# Substitutions in an antibody Fv directed at a Bacteroidales DUF4248 protein

The site on this DUF4248 domain-containing protein from Bacteroidales poses a problem of mixed chemistry. Its largely helical surface places aromatic rings among acidic and basic side chains, so a binder must cover nonpolar atoms while compensating the polar groups it removes from water.

Target sequence: MRQTKCIIVHLTGKRKTLAFGSIAAIFHHLTPEQVGCGYDYLRRAGLSGGGTVVTKRAIIQQTTLLTAPRGAGDGADD

Starting Fv: VH: QVQLVQSGAEVKKPGASVKVSCKAFGYTFTDHTIHWVRQAPGQGLEWVGWISPKDGATNYAQKFQGRVTMTRDTSISTAYMELSRLRSDDTAVYYCARADLETTALGIWGQGTMVTVSS VL: DIQMTQSPSSVSASVGDRVTIACRASESVDDDLNWYQQRPGKAPQLLIYAADNLESGVPSRFSGSGSGTDFTLTINSLQPEDFATYYCQQNTLLPYTFGGGTKLEIK

Modelled complex:
Amino acid sequence: MRQTKCIIVHLTGKRKTLAFGSIAAIFHHLTPEQVGCGYDYLRRAGLSGGGTVVTKRAIIQQTTLLTAPRGAGDGADD
Amino acid sequence: QVQLVQSGAEVKKPGASVKVSCKAFGYTFTDHTIHWVRQAPGQGLEWVGWISPKDGATNYAQKFQGRVTMTRDTSISTAYMELSRLRSDDTAVYYCARADLETTALGIWGQGTMVTVSS
Amino acid sequence: DIQMTQSPSSVSASVGDRVTIACRASESVDDDLNWYQQRPGKAPQLLIYAADNLESGVPSRFSGSGSGTDFTLTINSLQPEDFATYYCQQNTLLPYTFGGGTKLEIK
Repeated sequence: MRQTKCIIVHLTGKRKTLAFGSIAAIFHHLTPEQVGCGYDYLRRAGLSGGGTVVTKRAIIQQTTLLTAPRGAGDGADD
Repeated sequence: QVQLVQSGAEVKKPGASVKVSCKAFGYTFTDHTIHWVRQAPGQGLEWVGWISPKDGATNYAQKFQGRVTMTRDTSISTAYMELSRLRSDDTAVYYCARADLETTALGIWGQGTMVTVSS
Repeated sequence: DIQMTQSPSSVSASVGDRVTIACRASESVDDDLNWYQQRPGKAPQLLIYAADNLESGVPSRFSGSGSGTDFTLTINSLQPEDFATYYCQQNTLLPYTFGGGTKLEIK
């Protein structure tokens, strides 16, 4: 069973929350100034070990994206 | 005084490469990302990518992936943009710009480097 | 990518006039909208950041407004040095994208 990691970035000054598949994905969409730290810092910060990183601009946590098995959903909506 | 000074104009043939430099003055070079923005003659502004001088991390606009490389030399406070396999529609003025820490807006710009690609 | 649409593409005006330039984003950029002035032959200069904040040294005749998708730059009492091209730009997400520009010409 594949588990999909998810990194949550809450931009505190913006009250905005974004989800990313990797640290690299964060810096594909946001700059270090927007996040309040760089790629190398986050890579070494121990997010996969359950740590929370707090910067001047953001709160960053890794979690697991939970999904339902295909065919488990019964109500089709538009 | 905070300033970005770029290398001089370049004339290149299609298929060649160009490397533009952007030297920073008056601030701690590693504290700010450097963005590259180009402008074809008579046209608007187009974002090319950014580099973090602190750790060398980069991100490029999709249309430039595989053709652009951004580097820096922190010992001389200089950022570089190299564009390869040049074609005539790469003719443009190439600007470097420094992102502001608080706003992330591009508050300091170099004077621009004209790159002309012609056969 | 977030597309930025400016209107009008050009404006002809006289010294002393009031001019309004519009910028629309294809999706919300919150207040992450900047305005740049570019005089002929010069690099762009930041005028307004975060929709409505004047950059240091920018005259008070410039003002910005809007949030989300619809933004406006207003220049009150045009001066000779204001005849230039103006660009909006979003910096909420990469790639940063610019509007097509509005050229302000002397009538």

All structures and binding outcomes here are computed predictions, with no measurements behind them. The prefixes H: and L: mark the binder's heavy and light chains, and unprefixed residues belong to the target. Numbering is sequential along each chain. Each mutant is built from and compared with the incumbent, the best design so far.

## 1. H:Thr33→Ser + H:Asp55→Pro + L:Leu94→Ile

H:Thr33 in CDR-H1 rests against Pro32 and Glu33 and hydrogen-bonds to the latter, while H:Asp55 in CDR-H2 abuts the like-charged Asp40. L:Leu94 in CDR-L3 covers His28 through Thr31 and shares a backbone hydrogen bond with His29.

The mutant underperforms severely in silico and is discarded. It yields no reliable binding geometry, so the loss cannot be traced to any contact or single substitution.

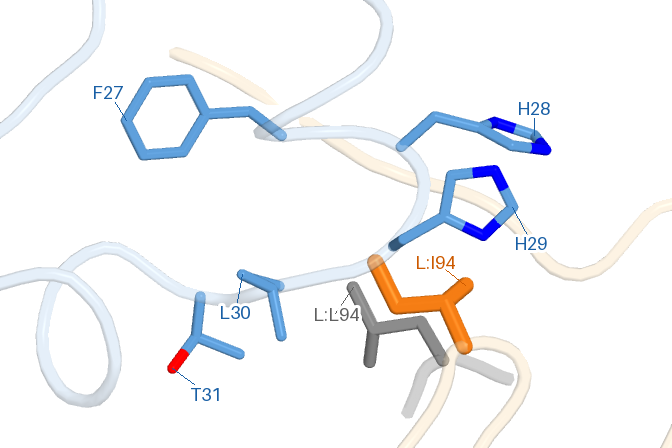
L:Leu94→Ile is laid onto the earlier design's pose beside Phe27 through Thr31, with the old side chain gray, the new one orange and target residues blue. Each close-up shows one of several predicted models, with close polar atoms joined by dashes; the text counts only contacts that most of the models share.

## 2. L:Leu93→Ser

In CDR-L3, L:Leu93 lies against His29. Serine brings a predicted loss, and the starting design remains the incumbent.

The new side chain only grazes His29, and L:Thr92 loses its backbone hydrogen bond to Gln34, although H:Asn59 gains a bond to the Phe27 backbone. A larger, nonpolar side chain probably supports this loop against the target better.

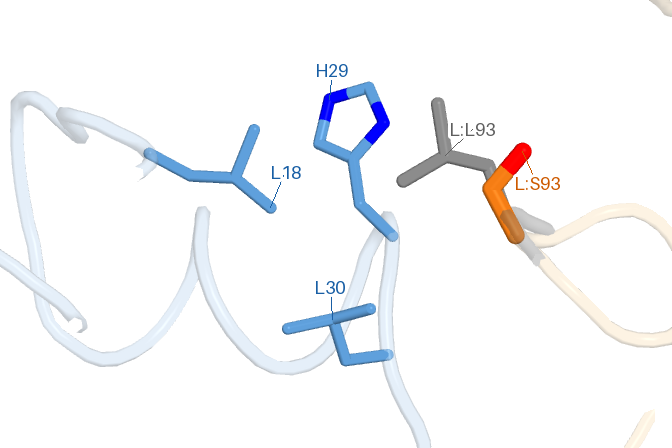
L:Leu93→Ser is shown with Leu18, His29 and Leu30.

## 3. H:Ala57→Trp

H:Ala57 in CDR-H2 has no persistent contact with the target. The mutant outperforms the starting design in silico and becomes the incumbent.

The indole settles against Ala24, Phe27 and Tyr39, and nearby H:Asn59 gains hydrogen bonds to the backbone of Phe27 and His28. The likely benefit is burial of a hydrophobic patch beyond the reach of alanine.

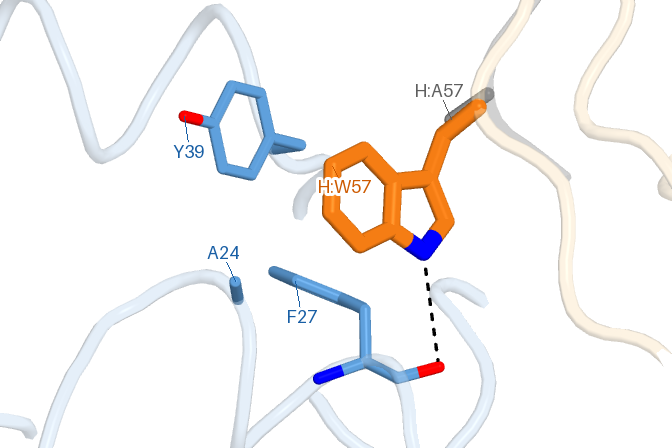
H:Ala57→Trp is shown with Ala24, Phe27 and Tyr39.

## 4. H:Trp57→Ile + H:Asn59→Gln + L:Thr92→Ser

H:Trp57 covers the hydrophobic patch, H:Asn59 bonds to the backbone of Phe27 and His28, and L:Thr92 in CDR-L3 bonds through its backbone to Gln34. The combination is inferior by the score and is not kept.

Isoleucine reaches only Tyr39. Glutamine still bonds to His28 but gives up the backbone links, while serine keeps the Gln34 bond and adds one to Lys16. Diminished CDR-H2 contact plausibly accounts for the result, though no substitution is isolated.

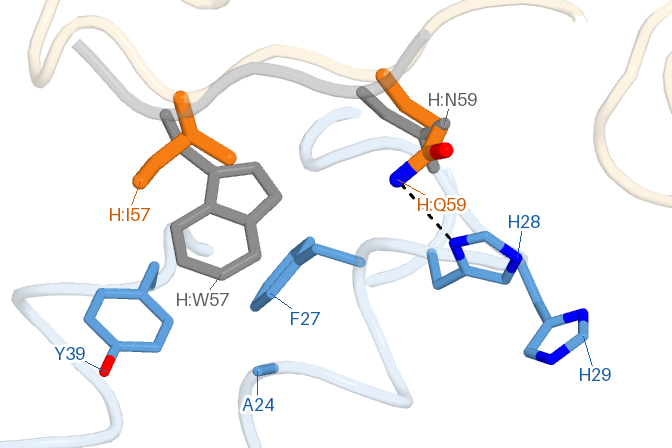
H:Asn59→Gln and H:Trp57→Ile appear with Ala24, Phe27, His28, His29 and Tyr39.

## 5. H:Asp31→Lys + H:Trp57→Leu + L:Thr92→Asn

H:Asp31 in CDR-H1 merely brushes Glu33, H:Trp57 spans Ala24, Phe27 and Tyr39, and L:Thr92 bonds to Gln34. Together the substitutions are expected to reduce affinity, so the incumbent stands.

Lysine stays peripheral, leucine keeps Phe27 and Tyr39, and asparagine adds a bond to Lys16. L:Asp32 gains packing with Lys14, but H:Trp50 loses Phe27, and H:Asp55 loses its bonds to the backbone of Tyr39 and Asp40. These scattered changes do not identify the substitution responsible.

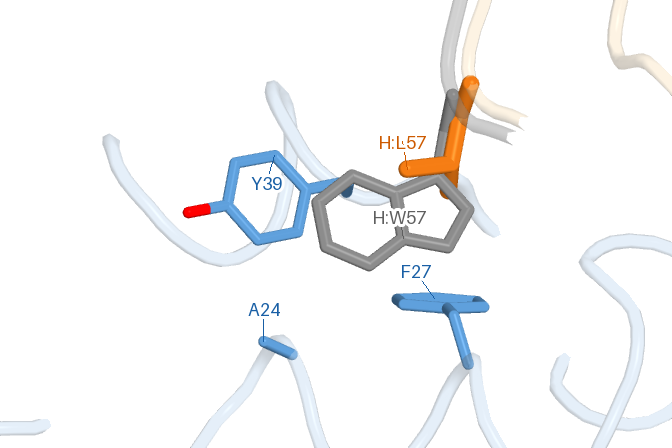
H:Trp57→Leu appears with Ala24, Phe27 and Tyr39.

## 6. H:Trp57→Ala + H:Glu102→Asp + L:Asp32→Asn

H:Trp57 occupies the hydrophobic patch, H:Glu102 in CDR-H3 bonds through its backbone to Arg57, and L:Asp32 in CDR-L1 forms a salt bridge with Lys14. The predicted loss is large, and the mutant is dropped.

Alanine leaves the patch, and H:Trp50 and H:Asp55 lose the same contacts as in mutant 5. The Lys14 bridge becomes a hydrogen bond, while H:Asp102 forms a salt bridge with Arg57. Lost burial and weaker charge pairing probably outweigh that addition.

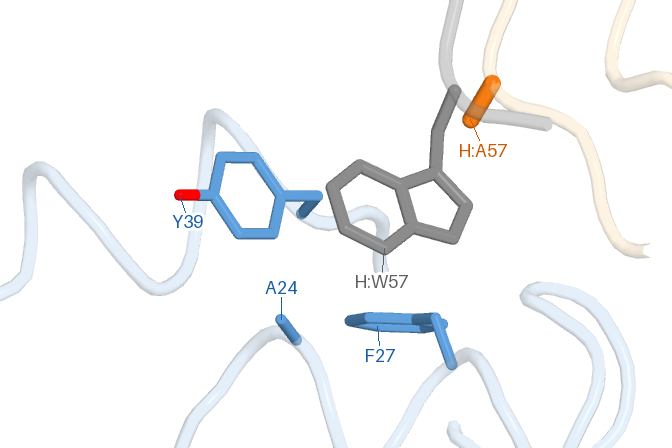
H:Trp57→Ala is drawn with Ala24, Phe27 and Tyr39.

## 7. L:Tyr96→Trp

L:Tyr96 in CDR-L3 makes only glancing contact with Thr31 and Gln34. Tryptophan is expected to enhance affinity and is carried forward.

The new ring sits against Thr31, with no contact changes elsewhere. Its broader surface likely fills space that tyrosine leaves loosely packed.

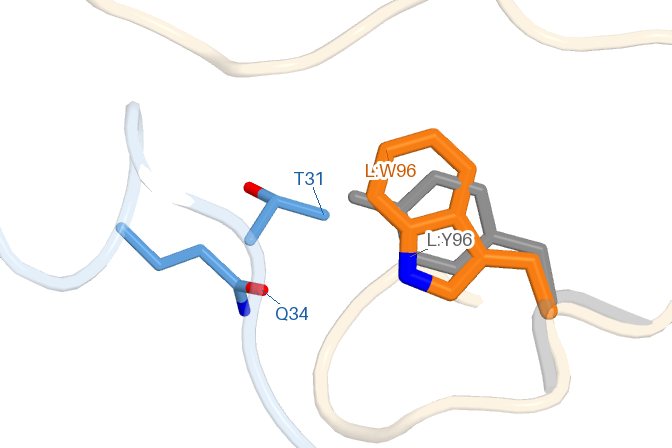
L:Tyr96→Trp is drawn with Thr31 and Gln34.

## 8. H:Glu102→Asp

In the current incumbent, H:Glu102 forms a salt bridge with Arg57. Shortening it leaves the score essentially unchanged, and glutamate stays.

Aspartate makes the same bridge, perhaps because the flexible arginine can meet a carboxylate at either distance. This substitution is therefore an unlikely cause of the loss in mutant 6.

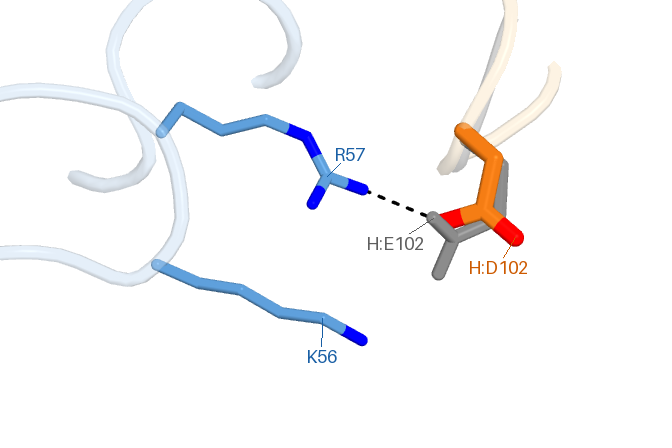
H:Glu102→Asp is shown with Lys56 and Arg57.

## 9. L:Asp31→Thr

L:Asp31 in CDR-L1 forms a salt bridge with Lys14. The mutant performs about as well as the incumbent in silico and is not adopted.

Threonine has no lasting target contact. The bridge appears dispensable, possibly because neighboring L:Asp32 already pairs with the same lysine.

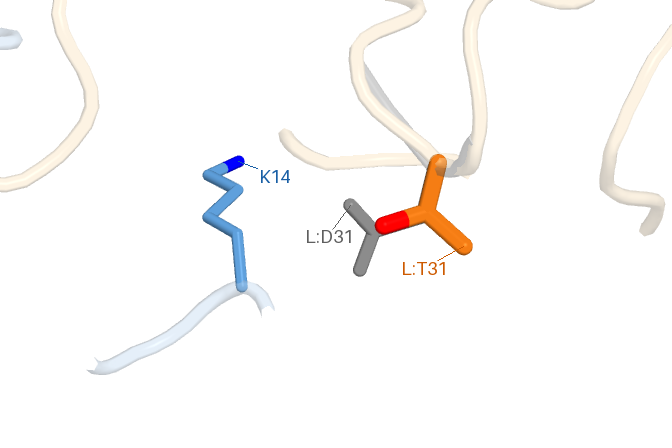
L:Asp31→Thr is shown with Lys14.

## 10. H:Glu102→Asp + H:Ala105→Thr + L:Leu94→Ser

H:Glu102 pairs with Arg57, H:Ala105 in CDR-H3 has no stable target contact, and L:Leu94 lies along His28 through Thr31. The result is a predicted gain, and all three substitutions enter the incumbent.

H:Asp102 meets Arg57 through a backbone hydrogen bond in place of the salt bridge, and H:Thr105 remains out of contact. L:Ser94 keeps the backbone bond to His29 but packs against that residue alone. Elsewhere, H:Thr104 gains packing with Arg57 and L:Asp32 with Lys14, while L:Thr92 loses its Gln34 bond. The loops may settle more favorably, but the contacts neither clearly explain the gain nor single out its source.

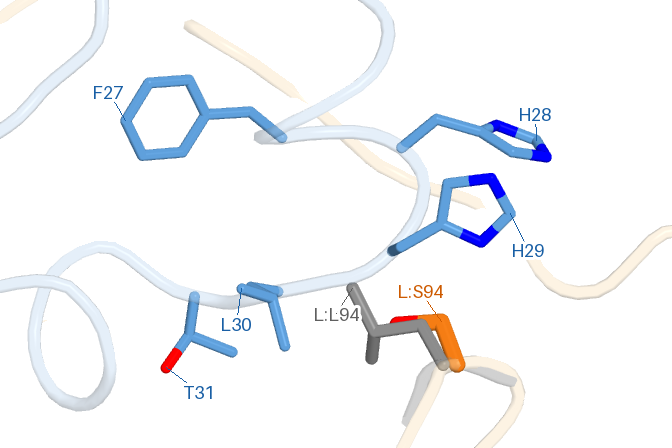
L:Leu94→Ser appears with Phe27 through Thr31.

## 11. L:Leu93→Ile

L:Leu93 now only skims His29 and Leu30. Its isomer produces no appreciable change in predicted affinity, so leucine is retained.

Isoleucine rests against His29. Taken with the serine mutant, this suggests that nonpolar bulk matters more here than exact branching.

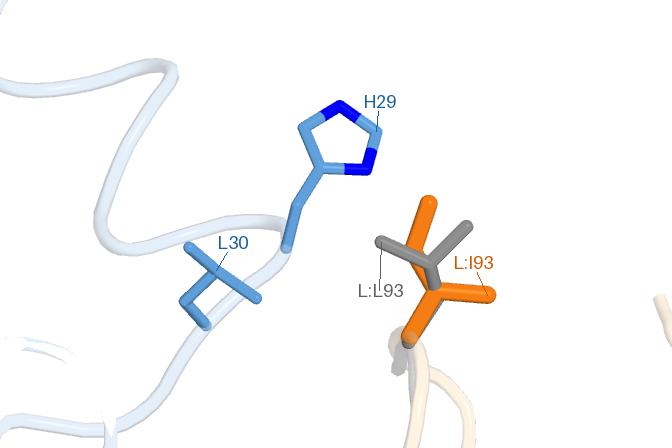
L:Leu93→Ile appears with His29 and Leu30.

## 12. H:His35→Tyr

H:His35 in CDR-H1 has marginal contact with Thr31. The mutant is far inferior by the score, and histidine stays.

Tyrosine engages Thr31 no better. H:Thr33 loses its packing against Pro32 and Glu33, and H:Trp57 loses a hydrogen bond to the Phe27 backbone, although L:Thr92 regains its Gln34 bond. The larger ring probably crowds its neighbors and shifts the heavy-chain loops.

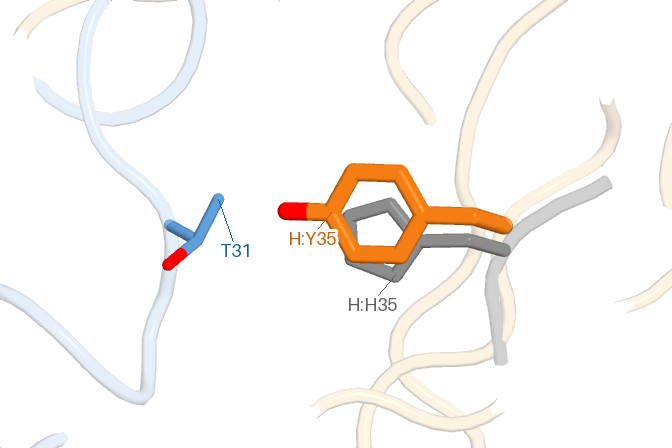
H:His35→Tyr is drawn with Thr31.

## 13. H:Trp57→Leu

H:Trp57 contacts Ala24, Phe27 and Tyr39 and bonds to the Phe27 backbone. Leucine roughly matches it in silico, and the incumbent keeps tryptophan.

Leucine holds both aromatic partners but loses Ala24 and the hydrogen bond. The bonds from H:Asp55 to the target backbone also disappear, as does packing of H:Asn59 against His28. Covering Phe27 and Tyr39 thus seems sufficient in this background, and the loss in mutant 5 may reflect its other substitutions or its different parent.

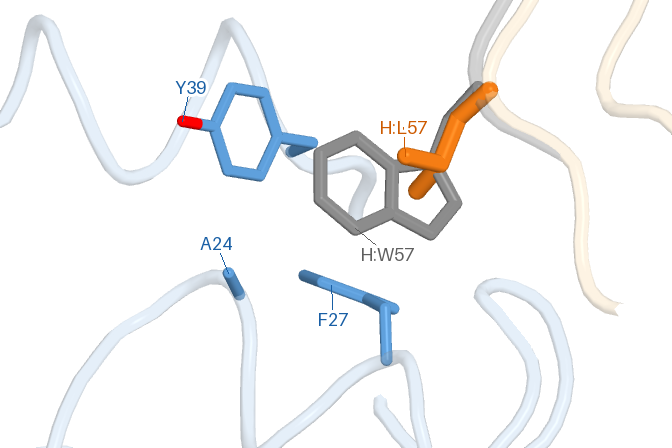
H:Trp57→Leu is drawn with Ala24, Phe27 and Tyr39.

## 14. H:Asp31→Arg

H:Asp31 sits at the rim of the interface, in faint contact with Glu33. Reversing its charge gives neither a clear predicted gain nor a loss, and the incumbent stands.

Arginine forms no salt bridge with Glu33, and H:Trp57 loses its bond to Phe27. The position is probably too peripheral for charge to matter much.

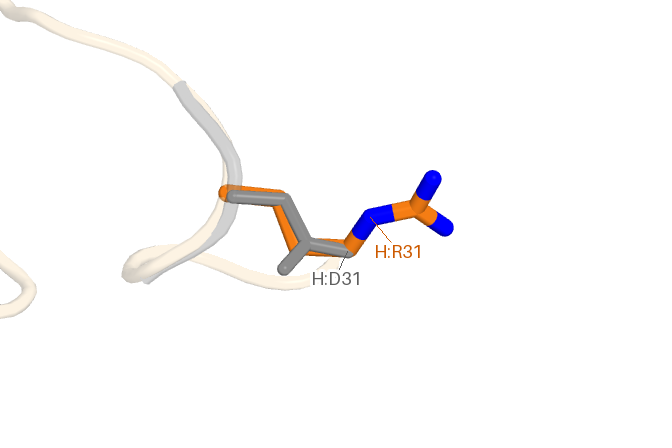
H:Asp31→Arg is shown with no target residue near enough to be drawn.

## 15. H:Thr33→Arg + H:Asn59→Phe + L:Leu93→Ser

H:Thr33 fits against Pro32 and Glu33, H:Asn59 touches His28 and bonds to its backbone, and L:Leu93 lightly contacts His29 and Leu30. The combination is expected to reduce affinity sharply and is rejected.

The modelled complex is too uncertain to assign contacts. Bulky replacements for two small hydrogen-bonding residues could obstruct the interface, and L:Leu93→Ser underperforms alone in mutant 2, but the contributions cannot be separated.

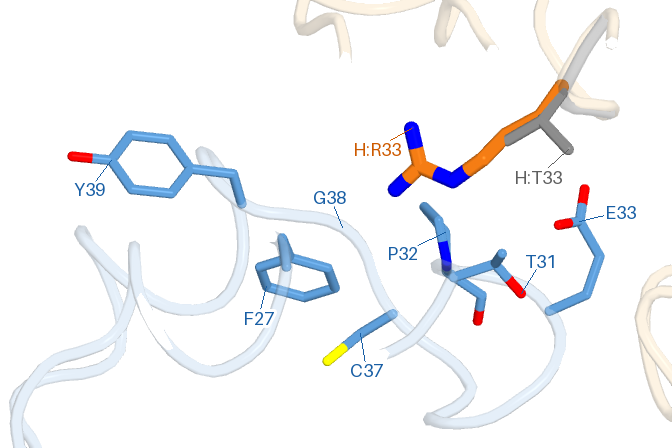
H:Thr33→Arg is laid onto the earlier design's pose among Phe27, Thr31, Pro32, Glu33, Cys37, Gly38 and Tyr39.

## The resulting design and the target's preferences

The best design overall is mutant 10, which carries H:Ala57→Trp + H:Glu102→Asp + H:Ala105→Thr + L:Leu94→Ser + L:Tyr96→Trp. It is far superior to the starting Fv by the score, and its interface is predicted with confidence.

Final Fv: VH: QVQLVQSGAEVKKPGASVKVSCKAFGYTFTDHTIHWVRQAPGQGLEWVGWISPKDGWTNYAQKFQGRVTMTRDTSISTAYMELSRLRSDDTAVYYCARADLDTTTLGIWGQGTMVTVSS VL: DIQMTQSPSSVSASVGDRVTIACRASESVDDDLNWYQQRPGKAPQLLIYAADNLESGVPSRFSGSGSGTDFTLTINSLQPEDFATYYCQQNTLSPWTFGGGTKLEIK

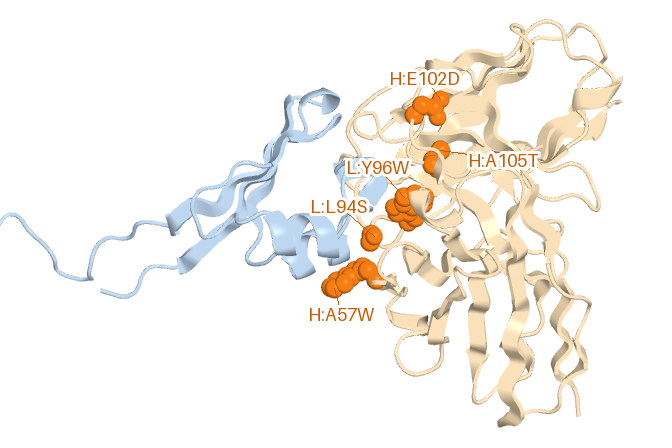
The whole final complex shows the target in pale blue, the binder in pale orange and side chains that differ from the start as orange spheres.

The predictions favor a large hydrophobic side chain at H:57 that reaches both Phe27 and Tyr39, with tryptophan and leucine comparable in the final background. They also favor tryptophan at L:96 against Thr31, and leucine or isoleucine at L:93. H:Trp50, never varied, adds packing across Phe27, Thr31 and Pro32.

Compact polar residues carry much of the remaining modelled interface: H:Thr33 meets Glu33, H:Asn59 meets His28, the L:94 backbone meets His29, and CDR-H3 meets Arg57. Acidic CDR-L1 residues complement Lys14 and Lys16, although L:Asp31 appears replaceable. Either acid serves at H:102 and either charge at H:31, while H:Thr105 and L:Ser94 are supported only as part of a combination.

The predictions disfavor tyrosine at H:35, alanine at H:57 and serine at L:93. Replacing H:Thr33, H:Asp55 or H:Asn59, or neutralizing L:Asp32, also warrants caution, though that evidence comes only from mutants with several substitutions.